Side-chain edits in a minibinder against an RNA 2',3'-cyclic phosphodiesterase

The target was an RNA 2',3'-cyclic phosphodiesterase from Alphaproteobacteria, possibly just one domain of the full protein. The site covered several strands and their adjoining loops, where arginines and lysines sit among aromatic and polar residues.

Target sequence: MMRLFVAIPLPEALTDRLAQMGGGLNNARWVDPDNMHLTLRFIGEVDGHRMRDIDTELNGITAPTFDMELAGLGTFGNGKKVNALWVGVDAPDQLAQLQLKVEKAIQRAGLPGEGRKFRPHVTLARFKGAPGDKLGTFLREYSLFRSGPFHVDCFQLISSLRTPKGPIYRVEAEYPLEPAIPEPVQDASA

Starting binder, 88 residues: SKASEIQDVHMKMLEDGVTDEKLAEWERLIVELFEELTEKQLEEVAKGLLKELAENYGKMTKKQVDEALFGIWGIVLDEVEAHGLFDQ

Here is the predicted structure of the unmutated complex.
């Protein structure tokens, strides 16, 4: 059994910048920069036969490259309890279109569809207890945060192995996106 | 929610200390969550970590116990996010 998800990787320079935002929060454990990613579809535990079917369907996806940027901070939680800090995504329609193609590919591989709305984000930290008053100050300090644009040219099938020291992610496969073909320029013929 | 119940037991152990009864309750809730999510690998890991903590917490400092609790809680949080189970 392998535990899988599909994600877009982030540039190392960007994940290093995100990791440097740590230190202004109580009871926070920052995500390892090597583990920061944008999840397109969580799959869960599957056997090797199902994994091969998933890889086959994901290989069939064609979609354009695009630029996106990370922008805006938010939190997830349960009731009054804040459990995760994340940064949002500002992206063209191509991101949601890619996510839909990934979703359809996973369904063709025989898994049930994801019923939840796609809400792109990158998790920055988990909270081990109440973050206190520093969370509000932190969110105000970074209220206008934007990463600047970066190029997206692939997505990945990732396996997760949990160890006592945390998850180990392994890239099981990488799938390229296709550069847009420019429209012909009228005067290019002369 | 199951995640909220798990967090409540975690917070009580941070405040009041670990007991065999609290660890057993916490284990039951975590195992039930991971069974519902069909996360058999993580269930086995969590059971192993909880067994080790249950056998050893009497010989550990508070800092060591709290760090072990945070390691297990981190697994739960990762799965709650992966499965989209956070409230807004």
């Amino acid at each position: 059994m392998m535990r899988l998800f599909v994600a877009i990787p982030l540039p190392e320079a960007l994940t290093d910048r995100l990791a440097q935002m740590g230190g202004g929060l109580n009871n926070a454990r920052w995500v390892d920069p090597d583990n920061m990613h944008l999840t397109l579809r969580f799959i869960g535990e599957v056997d090797g036969h199902r994994m091969r079917d998933i890889d086959t369907e994901l290989n069939g996806i064609t979609a354009p490259t695009f630029d996106m940027e990370l922008a805006g901070l938010g939190t997830f939680g349960n009731g009054k309890k804040v459990n995760a800090l994340w940064v949002g995504v500002d992206a063209p329609d191509q991101l949601a279109q890619l996510q839909l193609k990934v979703e359809k590919a996973i369904q063709r591989a025989g898994l049930p569809g994801e019923g939840r709305k796609f809400r792109p984000h990158v998790t920055l930290a988990r909270f081990k207890g109440a973050p206190g008053d520093k969370l509000g100050t932190f969110l105000r300090e970074y209220s206008l945060f934007r990463s600047g644009p970066f190029h997206v040219d692939c997505f990945q099938l990732i396996s997760s192995l949990r160890t006592p020291k945390g998850p180990i992610y392994r890239v099981e496969a990488e799938y390229p996106l296709e550069p847009a073909i420019p429209e012909p320029v009228q005067d290019a013929s002369a | 929610s199951k995640a909220s119940e798990i967090q409540d037991v975690h917070m009580k152990m941070l405040e009041d200390g670990v007991t065999d009864e609290k660890l057993a309750e916490w284990e039951r809730l975590i195992v039930e969550l991971f069974e519902e999510l069909t996360e058999k690998q993580l269930e086995e890991v969590a059971k192993g970590l909880l067994k080790e903590l249950a056998e050893n917490y009497g010989k550990m400092t508070k800092k060591q116990v709290d760090e072990a609790l945070f390691g297990i809680w981190g697994i739960v949080l990762d799965e709650v996010e992966a499965h989209g189970l956070f409230d807004q």

All structures and binding outcomes here were computed, and none has been checked by experiment. Each design was built from and compared with the best one so far, which I call the parent. Edits always refer to the binder.

The first design was Q7D, in helix 1, where the glutamine lay against target K81 and hydrogen-bonded to target N83. With Q7D, the binder was predicted to bind much less tightly. No reliable pose emerged, so there were no new contacts to inspect. Aspartate is shorter and a poor helix former, which may have outweighed any attraction to the lysine.

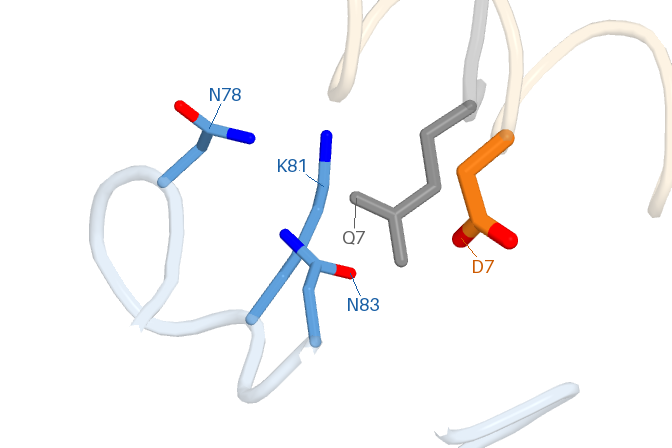
Q7D overlaid on the parent's pose, with the old side chain gray, the new one orange, and target N78, K81 and N83 blue. Here and below, any dashes link polar atoms that lie close in one sampled model; only those that persist from model to model count as bonds in the text.

Next came S4E/K40S/G84P. S4 in helix 1 hydrogen-bonded to target K81, K40 in helix 3 made a backbone hydrogen bond to target E45, and loop residue G84 grazed target R116. Predicted binding suffered badly, and the binder could not be placed with confidence. Proline may have forbidden a backbone shape that glycine allowed, but the three edits cannot be separated.

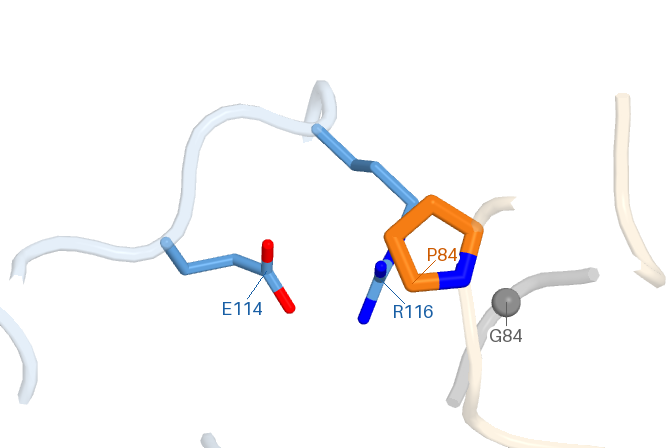
G84P overlaid on the parent's pose, near target E114 and R116.

D87T changed a residue in the C-terminal loop that rested on target N78 and hydrogen-bonded to the target backbone at G77 and G79. The edit left the modelled binder far less sticky toward the target, with no dependable pose. Threonine is neutral and branches close to the backbone, so it may have fitted this target loop poorly.

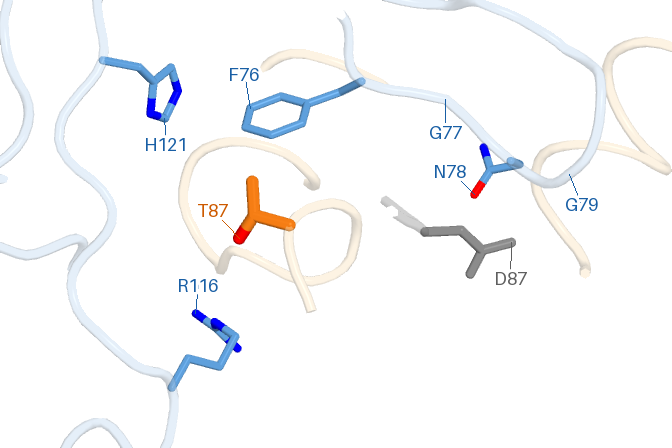
D87T overlaid on the parent's pose, beside target G77, N78 and G79.

E79D shortened a helix 4 glutamate that formed a salt bridge with target R3. With it in place, the binder was predicted to fall far short of the parent, and its placement was uncertain. The charge was unchanged, so the trouble may have been aspartate itself, which holds that charge nearer the backbone and is less comfortable in a helix.

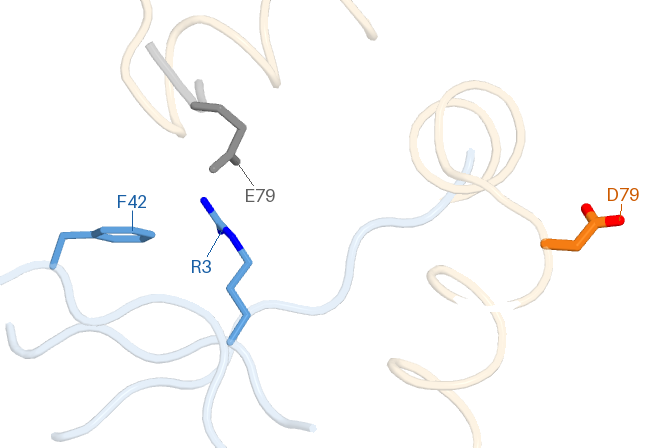
E79D overlaid on the parent's pose, with target R3 and F42.

I75S, also in helix 4, replaced an isoleucine that leaned on target R162. With I75S applied, computed binding was roughly maintained. The serine hardly reached R162, while binder D87 picked up a salt bridge to target R119. The isoleucine's packing seemed dispensable, but with no clear gain the starting binder remained the parent.

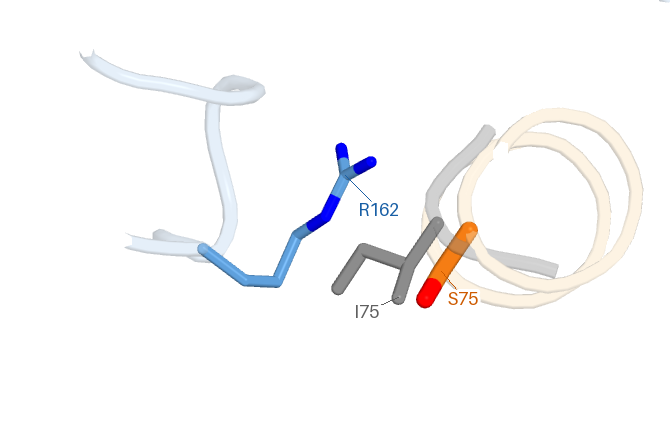
I75S beside target R162.

G74D put a side chain on a helix 4 position that had only brushed target R162. Predicted affinity improved greatly, and this design became the parent. D74 formed salt bridges with target R126 and R162, plus a backbone hydrogen bond to R126. Elsewhere, binder A82 gained a backbone hydrogen bond to target R116, and binder Q7 lost its bond to target N83. The likely explanation is that a single carboxylate paired with two arginines where glycine had offered them almost nothing.

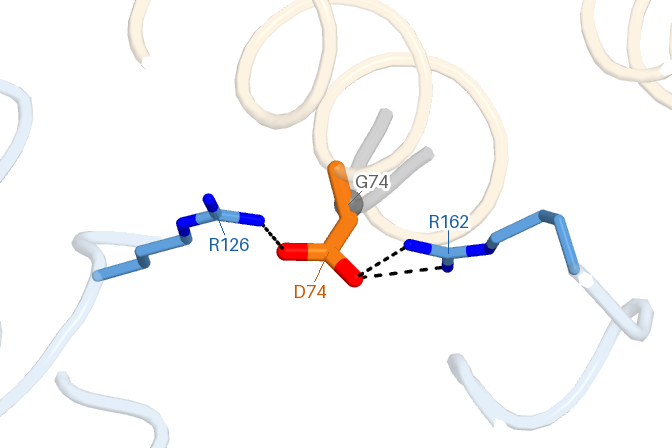
G74D with target R126 and R162.

L77W enlarged a helix 4 leucine that sat against target N83 and R126. With L77W, the binder was expected to hold the target much less tightly. The tryptophan kept contact with R126 but not N83. Binder Q7 also lost a hydrogen bond to the backbone of target K81, and binder F70 came away from target F127. The ring was probably too bulky, nudging neighboring contacts apart.

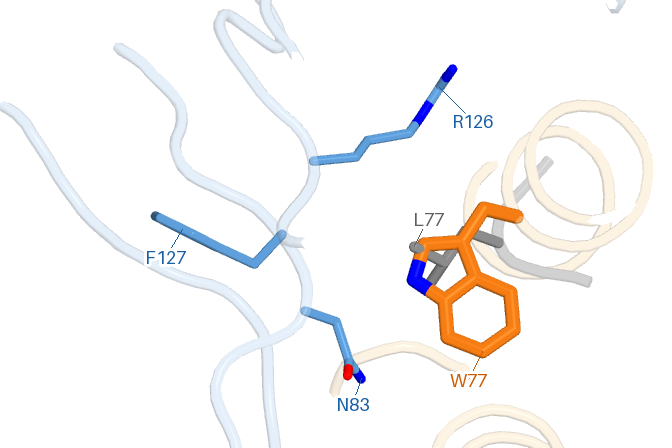
L77W among target N83, R126 and F127.

H10I/D74Q/H83Y followed. H10 in helix 1 skimmed target K128, D74 bridged target R126 and R162, and H83 at the end of helix 4 lay on target F42 with a backbone hydrogen bond to target R116. Modelled binding suffered heavily, and no convincing pose was found. Losing the charge at 74 is the natural suspect, although the other edits could have contributed.

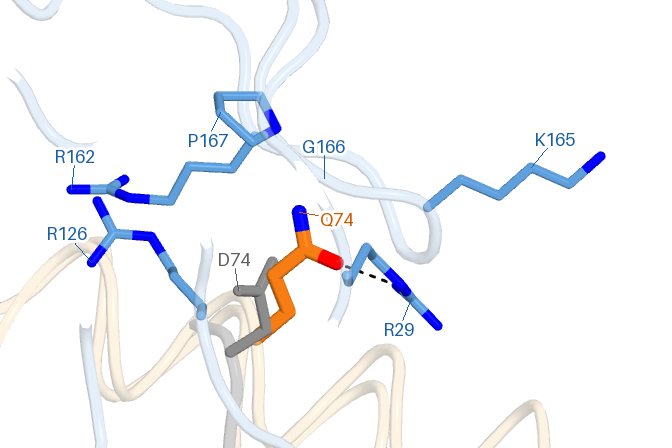
D74Q with nearby target residues including R29, R126 and R162.

H83F changed only that histidine, the one touching target F42 and R116. It made the binder neither more nor less sticky in the prediction and was not kept. Phenylalanine preserved both contacts, plausibly because one ring could stand in for another and a backbone hydrogen bond needs no particular side chain.

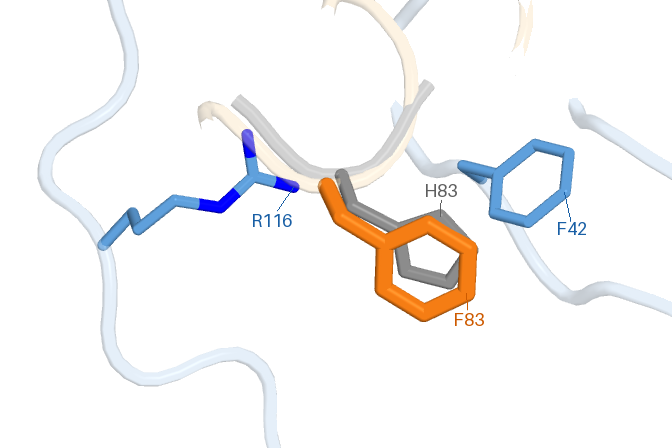
H83F next to target F42 and R116.

G71D replaced another helix 4 glycine that made only glancing contact with target R162. With G71D in place, the binder was predicted to outbind the parent, and the edit was carried forward alongside G74D. D71 formed salt bridges with target R29 and K165. One helical turn from D74, it apparently extended the binder's acidic face toward more of the target's positive charge.

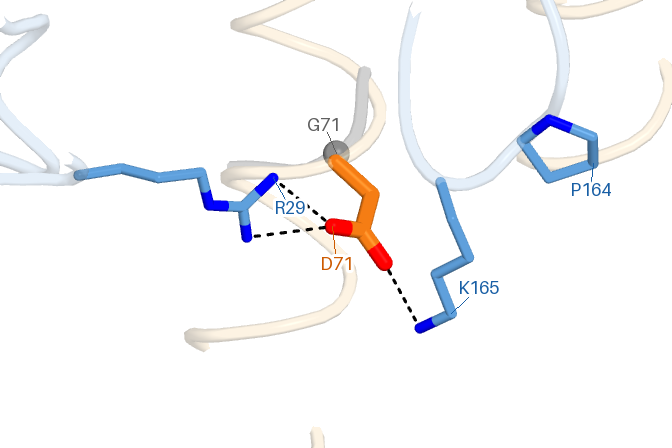
G71D with target R29, P164 and K165.

Q7Y/L49K/E81F involved three helices. Q7 touched target K81 and bonded to its backbone, and L49 in helix 3 rested on target P164. E81 in helix 4 hydrogen-bonded to target H121 and T123 and formed a salt bridge with target R126. With these edits applied, computed binding was sharply reduced. Y7 kept only the packing, K49 scarcely met P164, and F81 lay against target F76, N83 and A84. Contacts also shifted around binder H10, M11 and Q41. A phenyl ring cannot replace the glutamate's polar network, which may explain the drop, but E81F was not tested alone.

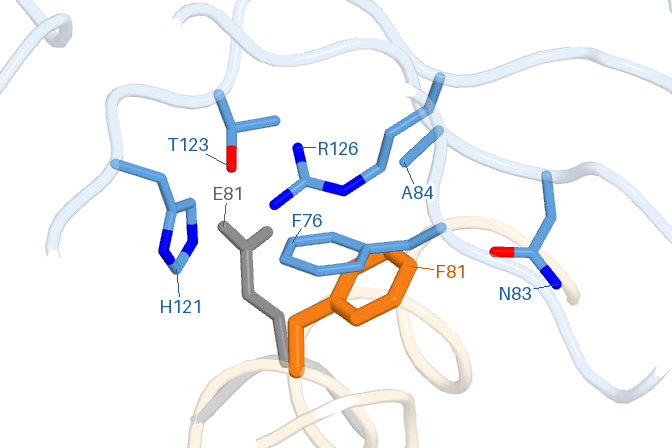
E81F among target F76, N83, A84, H121, T123 and R126.

E39Q neutralized a loop glutamate that paired with target R3 but also sat near the like charge of target E45. Predicted affinity was essentially unaltered, so the parent stayed. Q39 made only faint contact with target R3, G44 and E45. Losing an attraction and a repulsion together may have cancelled out.

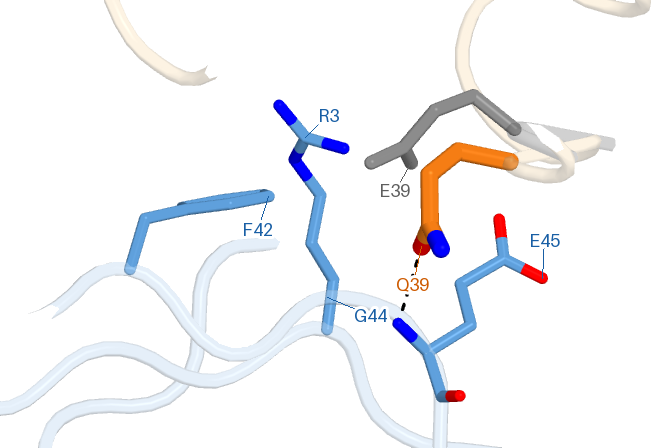
E39Q near target R3, G44 and E45.

L49G removed the helix 3 side chain that lay on target P164. With L49G, the binder was predicted to bind about as tightly, and the parent was retained. The glycine had no consistent target contact, while binder D74 gained packing against target R162. The leucine's contact probably contributed little.

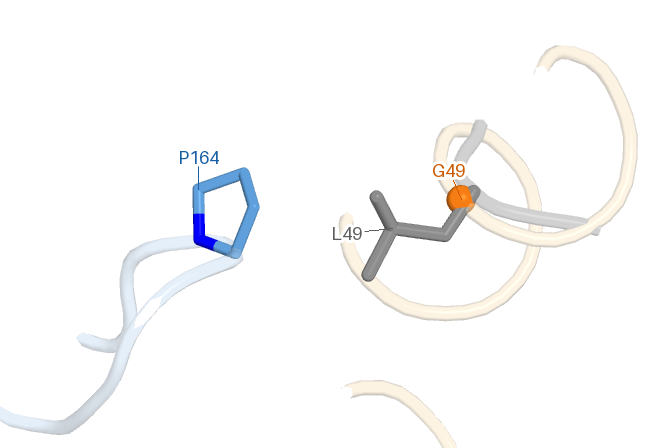
L49G beside target P164.

In T38G/L42M/E79A, loop residue T38 had grazed target E45, L42 in helix 3 had nestled against target R3 and R162, and E79 had held its salt bridge to target R3. Modelled binding improved, and all three edits passed into the new parent. G38 remained marginal, M42 touched the same two arginines, and A79 hardly reached R3. The backbone hydrogen bond from binder A82 to target R116 gave way to one from binder G84, binder F86 traded target N83 for H121, and binder D78 lost its salt bridge to target R126. These contacts do not clearly explain the gain. Methionine's flexibility or alanine's preference for helices might have helped, but no single edit can take the credit.

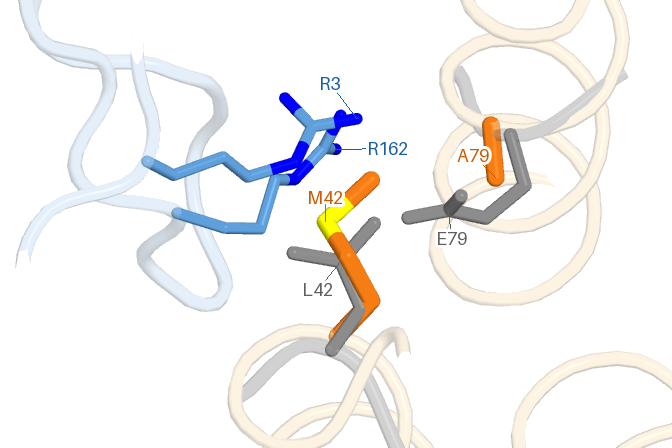
L42M and E79A with target R3 and R162.

M42Y replaced the methionine lying against target R3 and R162. It left predicted stickiness about the same and was not adopted. The tyrosine kept that packing and added hydrogen bonds to target R3 and S160. Binder Q41 bonded to the backbone of target S160 and binder D78 regained target R126, while binder V45 lost contact with target P164. The extra bonds may only have repaid the lost packing and the cost of taking polar groups out of water.

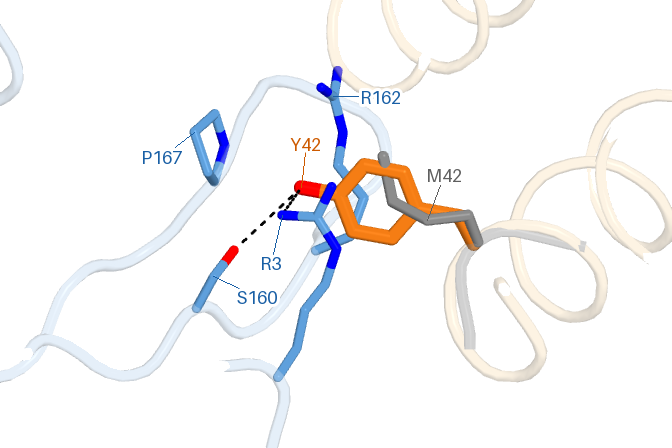
M42Y among target R3, S160, R162 and P167.

The best design overall carried T38G/L42M/G71D/G74D/E79A. It had a confidently modelled interface and was predicted to bind far better than the start.

Final sequence: SKASEIQDVHMKMLEDGVTDEKLAEWERLIVELFEELGEKQMEEVAKGLLKELAENYGKMTKKQVDEALFDIWDIVLDAVEAHGLFDQ

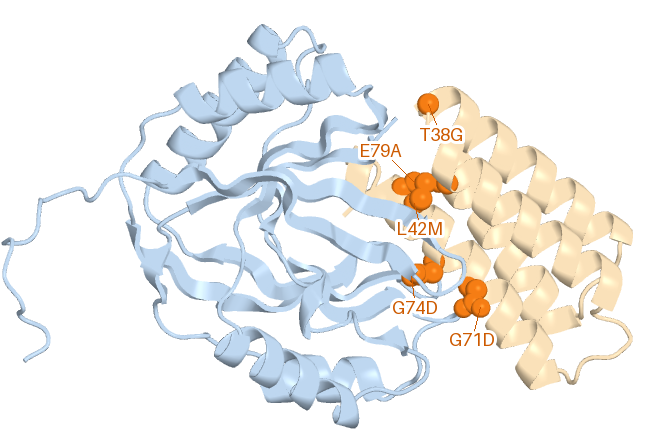
The whole final complex, with the target pale blue, the binder pale orange, and side chains that differ from the start as orange spheres.

Above all, the predictions favored an acidic face on binder helix 4. Aspartate at 74, between target R126 and R162, gave the largest gain, and aspartate at 71, facing target R29, added another. Binder E67, D78 and E81 completed that face, with E81 also bonding to target H121 and T123. Placement mattered more than total charge, since the best design did without an acid at 79.

Around that face, the predictions favored leucine over tryptophan at binder position 77, a ring such as histidine or phenylalanine at 83, and methionine or tyrosine at 42 against target R3 and R162. They also favored keeping binder Q7 by target K81, and D87 in the binder's tail. Binder positions 39, 49 and 75 tolerated the single edits tried. Besides L77W, the edits to avoid were aspartate at 7 or 79 and threonine at 87. Proline at 84 and removing the charge at 74 or 81 also looked risky, though these were tested only in combination with other edits.